User: What chemical problem does this site on a bacterial BFN domain-containing protein pose for a nanobody?

Model: The site spans helices and strands where greasy isoleucine, alanine and methionine side chains lie among glutamate, glutamine and arginine. A binder has to cover the nonpolar surface without leaving buried polar groups unpaired. The structures, and whether each change helps or hurts binding, are computed predictions that no measurement has confirmed.

User: Here are the sequences, each numbered sequentially rather than by an antibody scheme.

Target: MNKIELQVMAISRSVTQSANYAVVLGELSGPRRLPVIIGSTEAQAIAIAIEGMQGQRPLTHDLFKNTLETLRTELREVIISDLREGIFFARLVLDRDGEIIEVDSRTSDALALATRFECPIYTYENILESAGIVLEGDEEADEDDNMEMADRQPEKQKDTLSSFNVGELNHMLEEVLSQENYERAAEIRDELNRRKSN

Starting nanobody: QVQLQESGGGLVQAGGSLRLSCAASGSGFEDLSLGWYRQAPGKQRELVAHSTMFGYGDYADSVKGRFTISRDNAKNTVYLQMNSLKPEDTAVYYCNAKNSVHRGNPKEYWGQGTQVTVSS

Structure prediction before any mutation:
């Protein structure tokens, strides 16, 4: 399978799963996004690395990086390689003096390490097809409808998506993507996909 | 849109303490990284303290052990507790907020600043 390179685009609090966060990965040269729900500890580890913060003492993923380096081992890349029953699987591709060693990893830990090593993050086409969200580069996603936005109540979201037709769901999907609410976008996409199988 | 307003600055003697506050208006405060910067006359603005959206803090070497950043998401407020103040801490202090991680379209917000003057 051909590898597709991703980058960390955003981290936001999960609205529907308290104590969880959405890490949004995006194609380097494409419109697709891959939202991954992770725990708060791992989300913090990723944010610390991306923001370039240095504490007084190494945290767990700093220690992990230091240990690999002390053992003459580099993290060459990480691959989000599988999605089984809603759980993402990743592989760490290590290089120890020319020997390639692959290690199973949670995606959250793989991302925390990749951001510290500054190595590429990859996935496969089938993962993006299954769990990805297409973000159109259309200028309509940037639309600034000041009149309607000024007159509207804050958007009310219902827990039950089954009460909306396909046209409504597609419109809602565009709205939540423009608001960078990727967790809600994934919920709407799953409902749309459910209807296609029927 | 986030708007930031600092308060709590003023004149204090060396060795004293001040607590700066920065109140945010708008939505999404809890998802923002928060920071305090300062700028002394004739110098570049420098980071003093930084907090992730999770509350993990980091500090400039010159203020470690003396300054503490904290956040209260219920009040949409970030604080800077400044203890053992020195004349070299004299500066305008700015509150900063930004999305924790965004590539391609970062949103960053600044307050207007509050003066802190430490006399010897």

Each round alters the working design, the best nanobody so far, and is compared with it. What does p.Arg103Trp in CDR3 do?

Model: It is predicted to be neutral, and is not kept. Arginine hydrogen-bonds to target Gln7 and pairs backbones with target Met9. Tryptophan gives up those bonds and lies against target Met9 and Ala10, perhaps an even trade of polar for nonpolar contact.

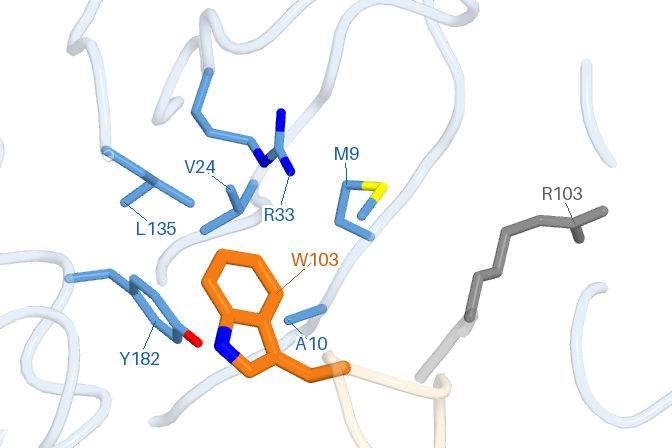
The p.Arg103Trp change near target Met9 and Ala10, with the old binder overlaid on the new pose, old side chain gray, new one orange and target residues blue. Each close-up shows one of several predicted models, with close polar atoms joined by dashes; the discussion ignores those that don't recur across predictions.

User: And p.Gly57Leu in CDR2?

Model: This is predicted to weaken binding. Glycine grazes target Met53, while leucine finds no steady partner. The pose shifts, and binder His50 and Ser100 lose their hydrogen bonds to target Glu51, despite new contacts elsewhere in CDR3. The loop may not accommodate so large a side chain.

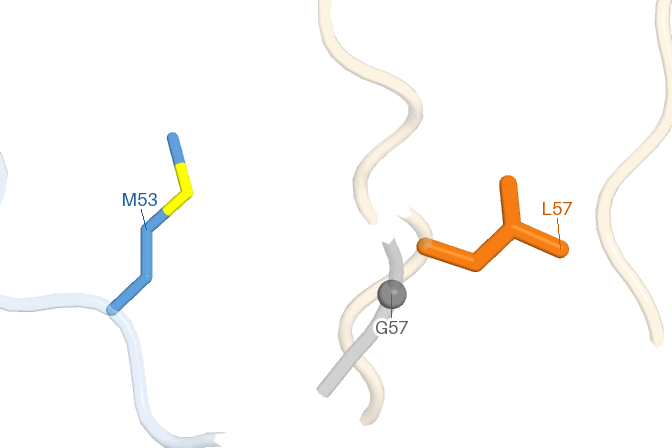
The p.Gly57Leu change beside target Met53.

User: What about p.Ser100Arg in CDR3?

Model: It is predicted to be severely damaging. Serine hydrogen-bonds to target Glu51, but with arginine no reliable pose emerges. Although the charge suits glutamate, the side chain is plausibly too long for the space.

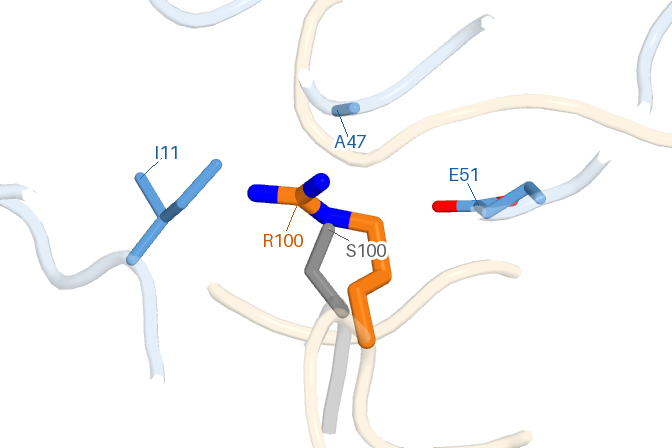
The p.Ser100Arg change with target Ile11, Ala47 and Glu51.

User: How does p.Asp58Ser in CDR2 fare?

Model: It is predicted to be tolerated, without gain, so aspartate stays. Aspartate rests on target Met53 and hydrogen-bonds to the backbone of target Gln54. Serine only brushes both, which suggests that bond is dispensable.

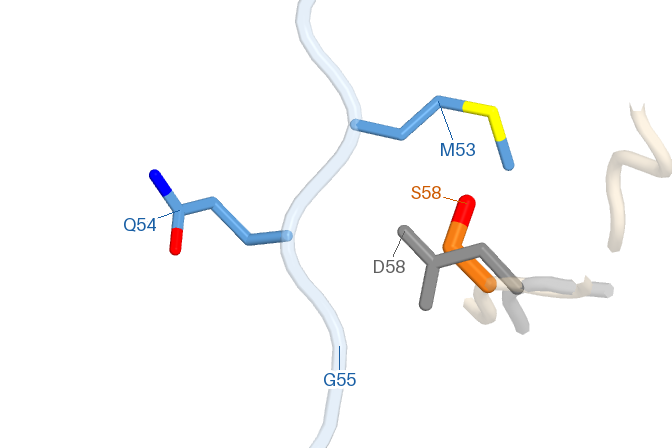
The p.Asp58Ser change with target Met53 and Gln54.

User: What happens with p.Tyr56Leu, also in CDR2?

Model: Binding is predicted to weaken. Tyrosine spans target Ile48, Met53 and Leu59, whereas leucine reaches only Ile48. The pose moves and binder Asp58 loses its hydrogen bond. Leucine seems to cover less surface while offering no polar bond in return.

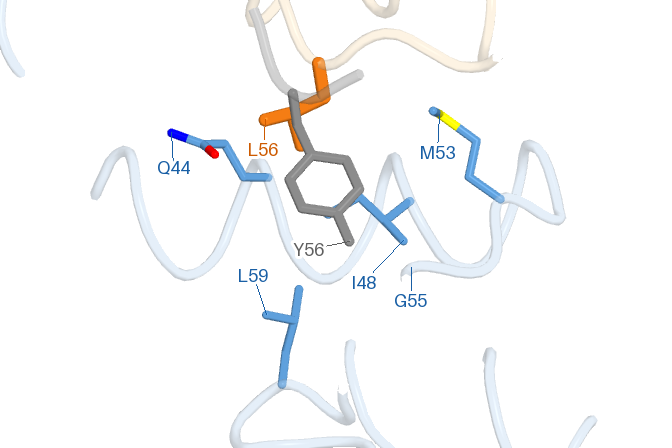
The p.Tyr56Leu change with target Ile48, Met53 and Leu59.

User: And p.Val101Trp in CDR3?

Model: The change is predicted to be deleterious. Valine touches target Ala10 and Ile50, and tryptophan keeps only Ala10. Binder Ser100 also loses its bond to target Glu51, so the bulky ring may displace the loop.

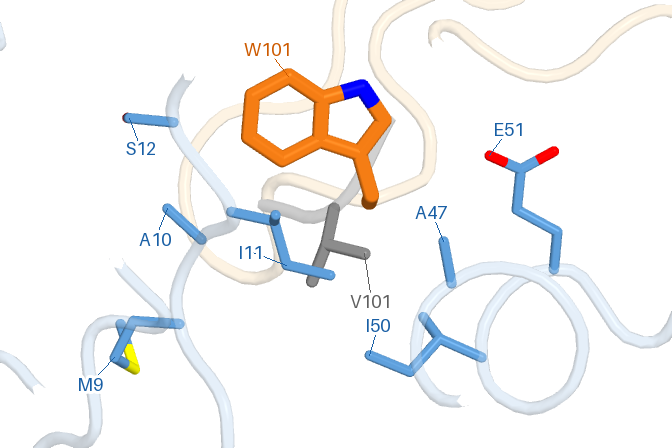
The p.Val101Trp change with target Ala10, Ile50 and Glu51.

User: What if p.Glu30Leu in CDR1, p.Asp58Leu and p.Arg103Tyr come together?

Model: The combination is predicted to be damaging, and the resulting pose is uncertain. The original residues touch target Arg13, Met53 and Gln54, and Gln7 and Met9, respectively. Three charges disappear at once, and no single change can be blamed.

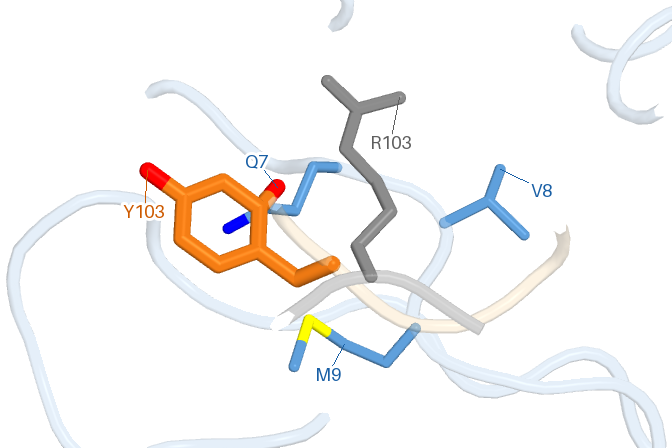
The p.Arg103Tyr change with target Gln7, Val8 and Met9.

User: What does p.Tyr56Phe do?

Model: It is predicted to be neutral, and is not carried forward. Phenylalanine retains the contacts with target Ile48, Met53 and Leu59 and adds target Gly55. The tyrosine hydroxyl apparently contributes little.

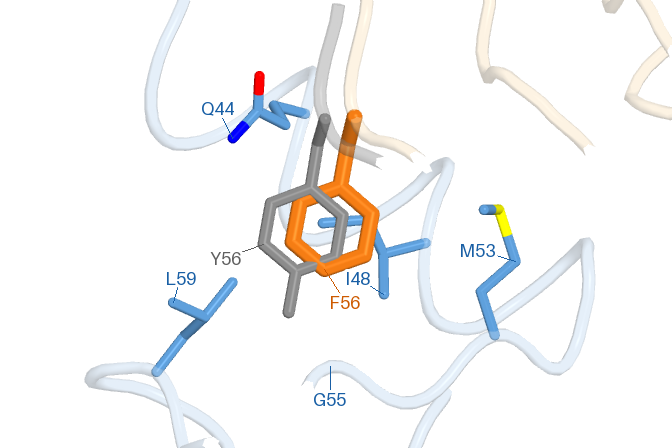
The p.Tyr56Phe change with target Ile48, Met53, Gly55 and Leu59.

User: How about p.Ser100Thr?

Model: This is predicted to strengthen binding, and it enters the working design. Threonine keeps the hydrogen bond to target Glu51 and adds contact with target Ile11, Ala47 and Ile50. Its extra methyl probably fills a small nonpolar hollow.

Nearby, binder Val101 loosens its hold, while binder His102 settles against target Val8 and Ile50. Binder Asp31 gains a hydrogen bond to the backbone of target Arg13.

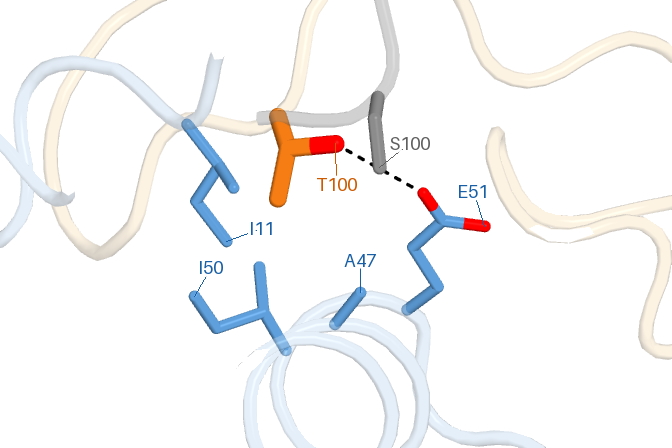
The p.Ser100Thr change with target Ile11, Ala47, Ile50 and Glu51.

User: And p.Tyr56Asn?

Model: It is predicted to be advantageous, and is kept. Asparagine lets go of target Met53 and Leu59, stays against Ile48 and hydrogen-bonds to target Gln44. Binder Thr52 gains contact with target Ala47 and Glu51. That glutamate trades its hydrogen bonds from binder His50 and Thr100 for a salt bridge with binder Lys98. A compact amide may seat the loop better than a ring, through a bond leucine cannot make.

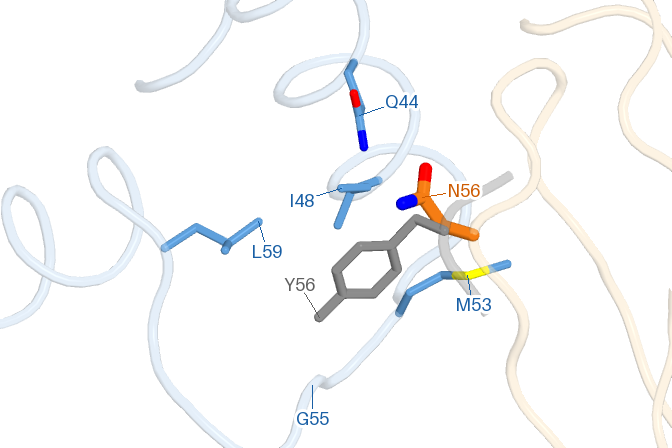
The p.Tyr56Asn change with target Gln44, Ile48, Met53 and Leu59.

User: What comes of p.Val101Lys?

Model: It is predicted to weaken binding sharply. Valine now only skims target Val8, Met9 and Ile50. Lysine touches target Ala10 and forms a salt bridge with target Glu180, but the pose shifts. Binder Asp31 leaves target Ser12, binder Thr52 leaves target Ala47, and the binder's Lys98 salt bridge breaks. As with tryptophan, a larger residue seems to unsettle its surroundings.

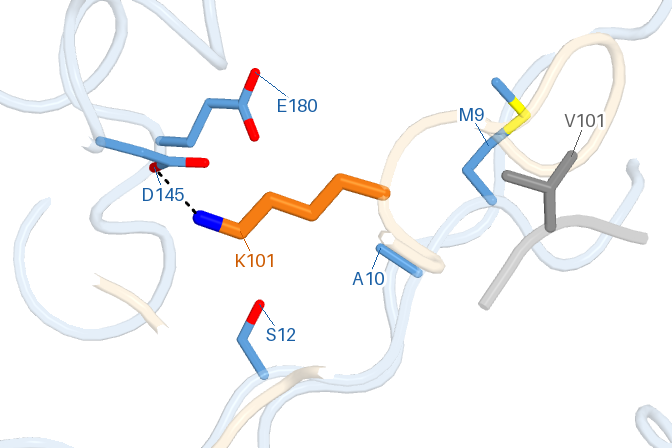
The p.Val101Lys change near target Ala10 and Glu180, with the old binder overlaid on the new pose.

User: What about p.Asp58Asn, p.Arg103Trp and, in CDR3, p.Tyr109Ser together?

Model: The set is predicted to be deleterious. Position 58 still touches target Met53, and position 109 has no steady contact either way. Position 103 swaps its current salt bridge with target Glu5 for contact with target Gln7 and Met9. Target Glu51 reverts from binder Lys98 to His50 and Thr100, and binder Thr52 loses target Ala47 and Ile48. The changes' separate effects are unresolved.

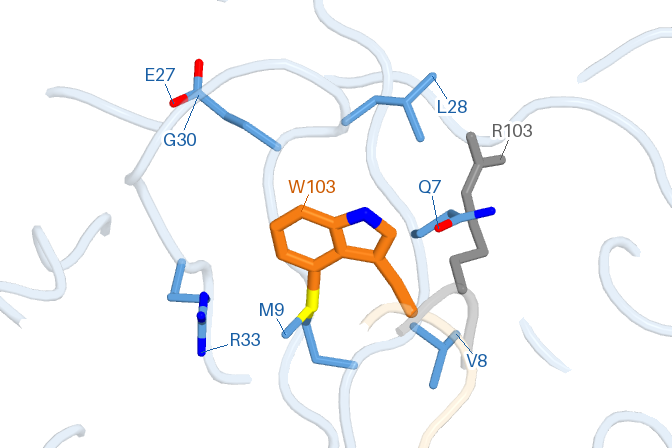
The p.Arg103Trp change near target Gln7 and Met9, with the old binder overlaid on the new pose.

User: And p.Asp58Glu alone?

Model: Binding is predicted to weaken. Aspartate now only rests on target Met53. Glutamate keeps that contact and adds a hydrogen bond to the backbone of target Gln54, so the contacts do not explain the loss.

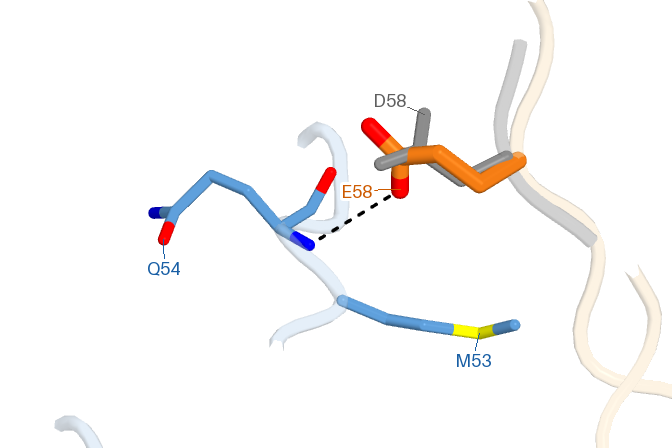
The p.Asp58Glu change with target Met53 and Gln54.

User: How does p.Lys98Arg in CDR3 fare?

Model: It is predicted to be tolerated, with no advantage, so lysine stays. Arginine keeps the positive charge but has no steady contact in place of the salt bridge to target Glu51. That bridge may therefore not be essential.

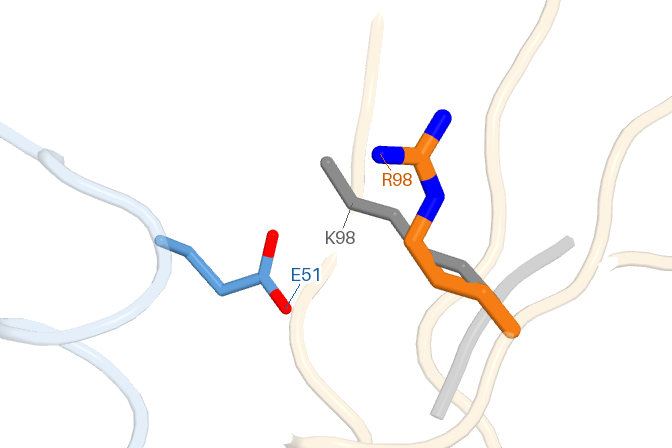
The p.Lys98Arg change beside target Glu51.

User: What if p.Lys98Arg accompanies p.Gly57Ala and, in CDR1, p.Asp31Asn?

Model: Together they are predicted to be beneficial, and all three join the working design. Asn31 loses aspartate's salt bridge to target Arg13 but keeps the bond to its backbone and the contact with target Ser12. Ala57 grazes target Met53 as glycine does, and here Arg98 does pair with target Glu51. These contacts offer no clear reason for the gain, and no one change can take the credit.

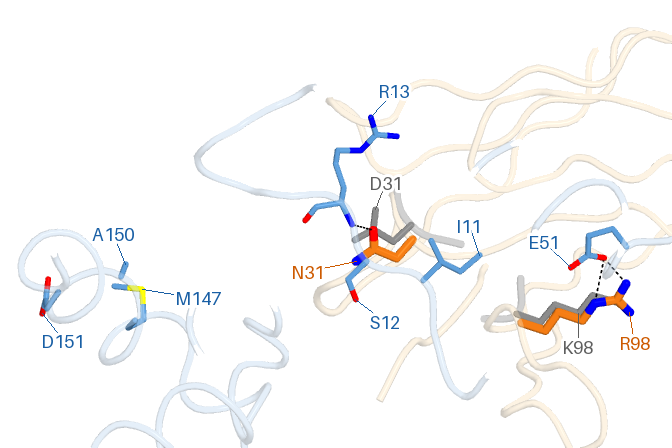
The p.Asp31Asn and p.Lys98Arg changes with target Ser12, Arg13 and Glu51.

User: What does p.Thr52Leu in CDR2 do?

Model: It is predicted to be damaging. Both residues touch target Ala47, Ile48, Glu51 and Met53. Elsewhere, binder Met53 gains target Ser12 and binder Val101 loses target Met9. The contacts explain little, though leucine may crowd the helix.

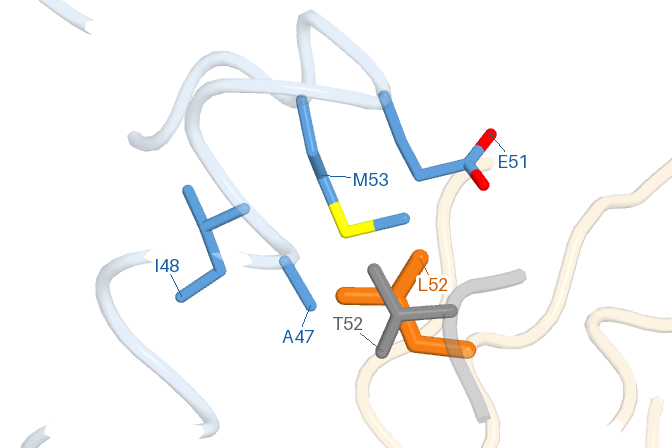
The p.Thr52Leu change with target Ala47, Ile48, Glu51 and Met53.

User: And p.Asn56Tyr?

Model: This reversal is predicted to weaken binding greatly. Tyrosine again covers target Ile48, Met53 and Leu59, but the hydrogen bond to target Gln44 goes. Binder Thr52 loses target Ala47 and Glu51, and binder Asp58 loses target Met53. A few gains elsewhere do not compensate, supporting the idea that asparagine helps its neighbours seat.

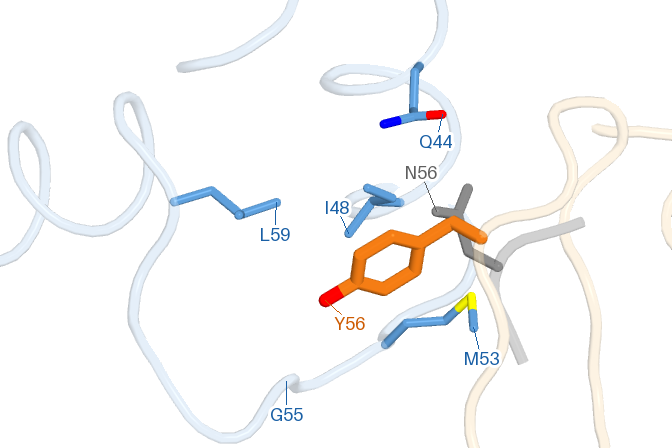
The p.Asn56Tyr change with target Gln44, Ile48, Met53 and Leu59.

User: What about p.Ser27Arg in CDR1, p.Phe54Thr in CDR2 and p.His102Met in CDR3?

Model: The trio is predicted to be strongly deleterious. Arg27 rests on target Asn146, which serine only brushes. Thr54 keeps target Tyr21, Ala43 and Gln44 but loses Ala47. Met102 stays on target Val8 without histidine's backbone bond to it, and exchanges target Ile50 and Thr115 for Gln7 and Ile121. Binder Thr100, Val101 and Gly104 also lose contacts along the target strand. Loosening both loops could explain the result, but no change is isolated.

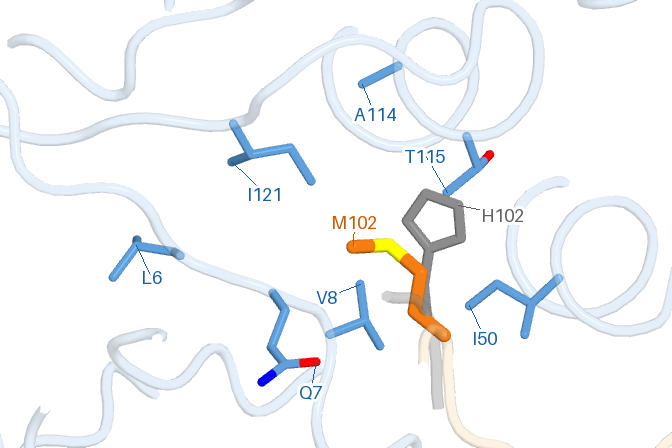
The p.His102Met change with target Gln7, Val8, Ile50, Thr115 and Ile121.

User: Which design is best overall?

Model: The one carrying p.Asp31Asn, p.Tyr56Asn, p.Gly57Ala, p.Lys98Arg and p.Ser100Thr. It is predicted to bind far better than the start, with a confidently modelled interface.

Final nanobody: QVQLQESGGGLVQAGGSLRLSCAASGSGFENLSLGWYRQAPGKQRELVAHSTMFGNADYADSVKGRFTISRDNAKNTVYLQMNSLKPEDTAVYYCNARNTVHRGNPKEYWGQGTQVTVSS

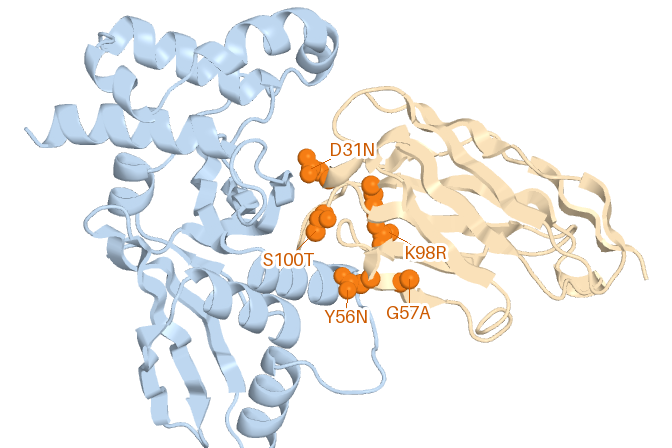
The final complex, with the target pale blue, the binder pale orange and side chains that differ from the start as orange spheres.

User: So what does this target want from a binder?

Model: The predictions favor compact side chains around the target helix from Gln44 to Glu51. The clearest preferences are binder Thr100, against target Ile11 and Ile50, and binder Asn56, whose amide pairs with target Gln44. Threonine also suits binder position 52 better than leucine.

In the final model, binder Phe54 lies against target Tyr21 and the helix, while binder Ser33 and Arg98 satisfy target Glu51. Binder Asn31 bonds to the backbone of target Arg13, and binder Asn99, His102 and Gly104 hydrogen-bond along the target strand from Gln7 to Met9. These contacts look worth preserving, though their individual value is not established.

The predictions disfavor bulky replacements at binder positions 52, 57, 100 and 101, a ring or leucine in place of Asn56, and glutamate at 58. They also suggest avoiding a new salt bridge or hydrogen bond when it comes at the expense of the surrounding fit.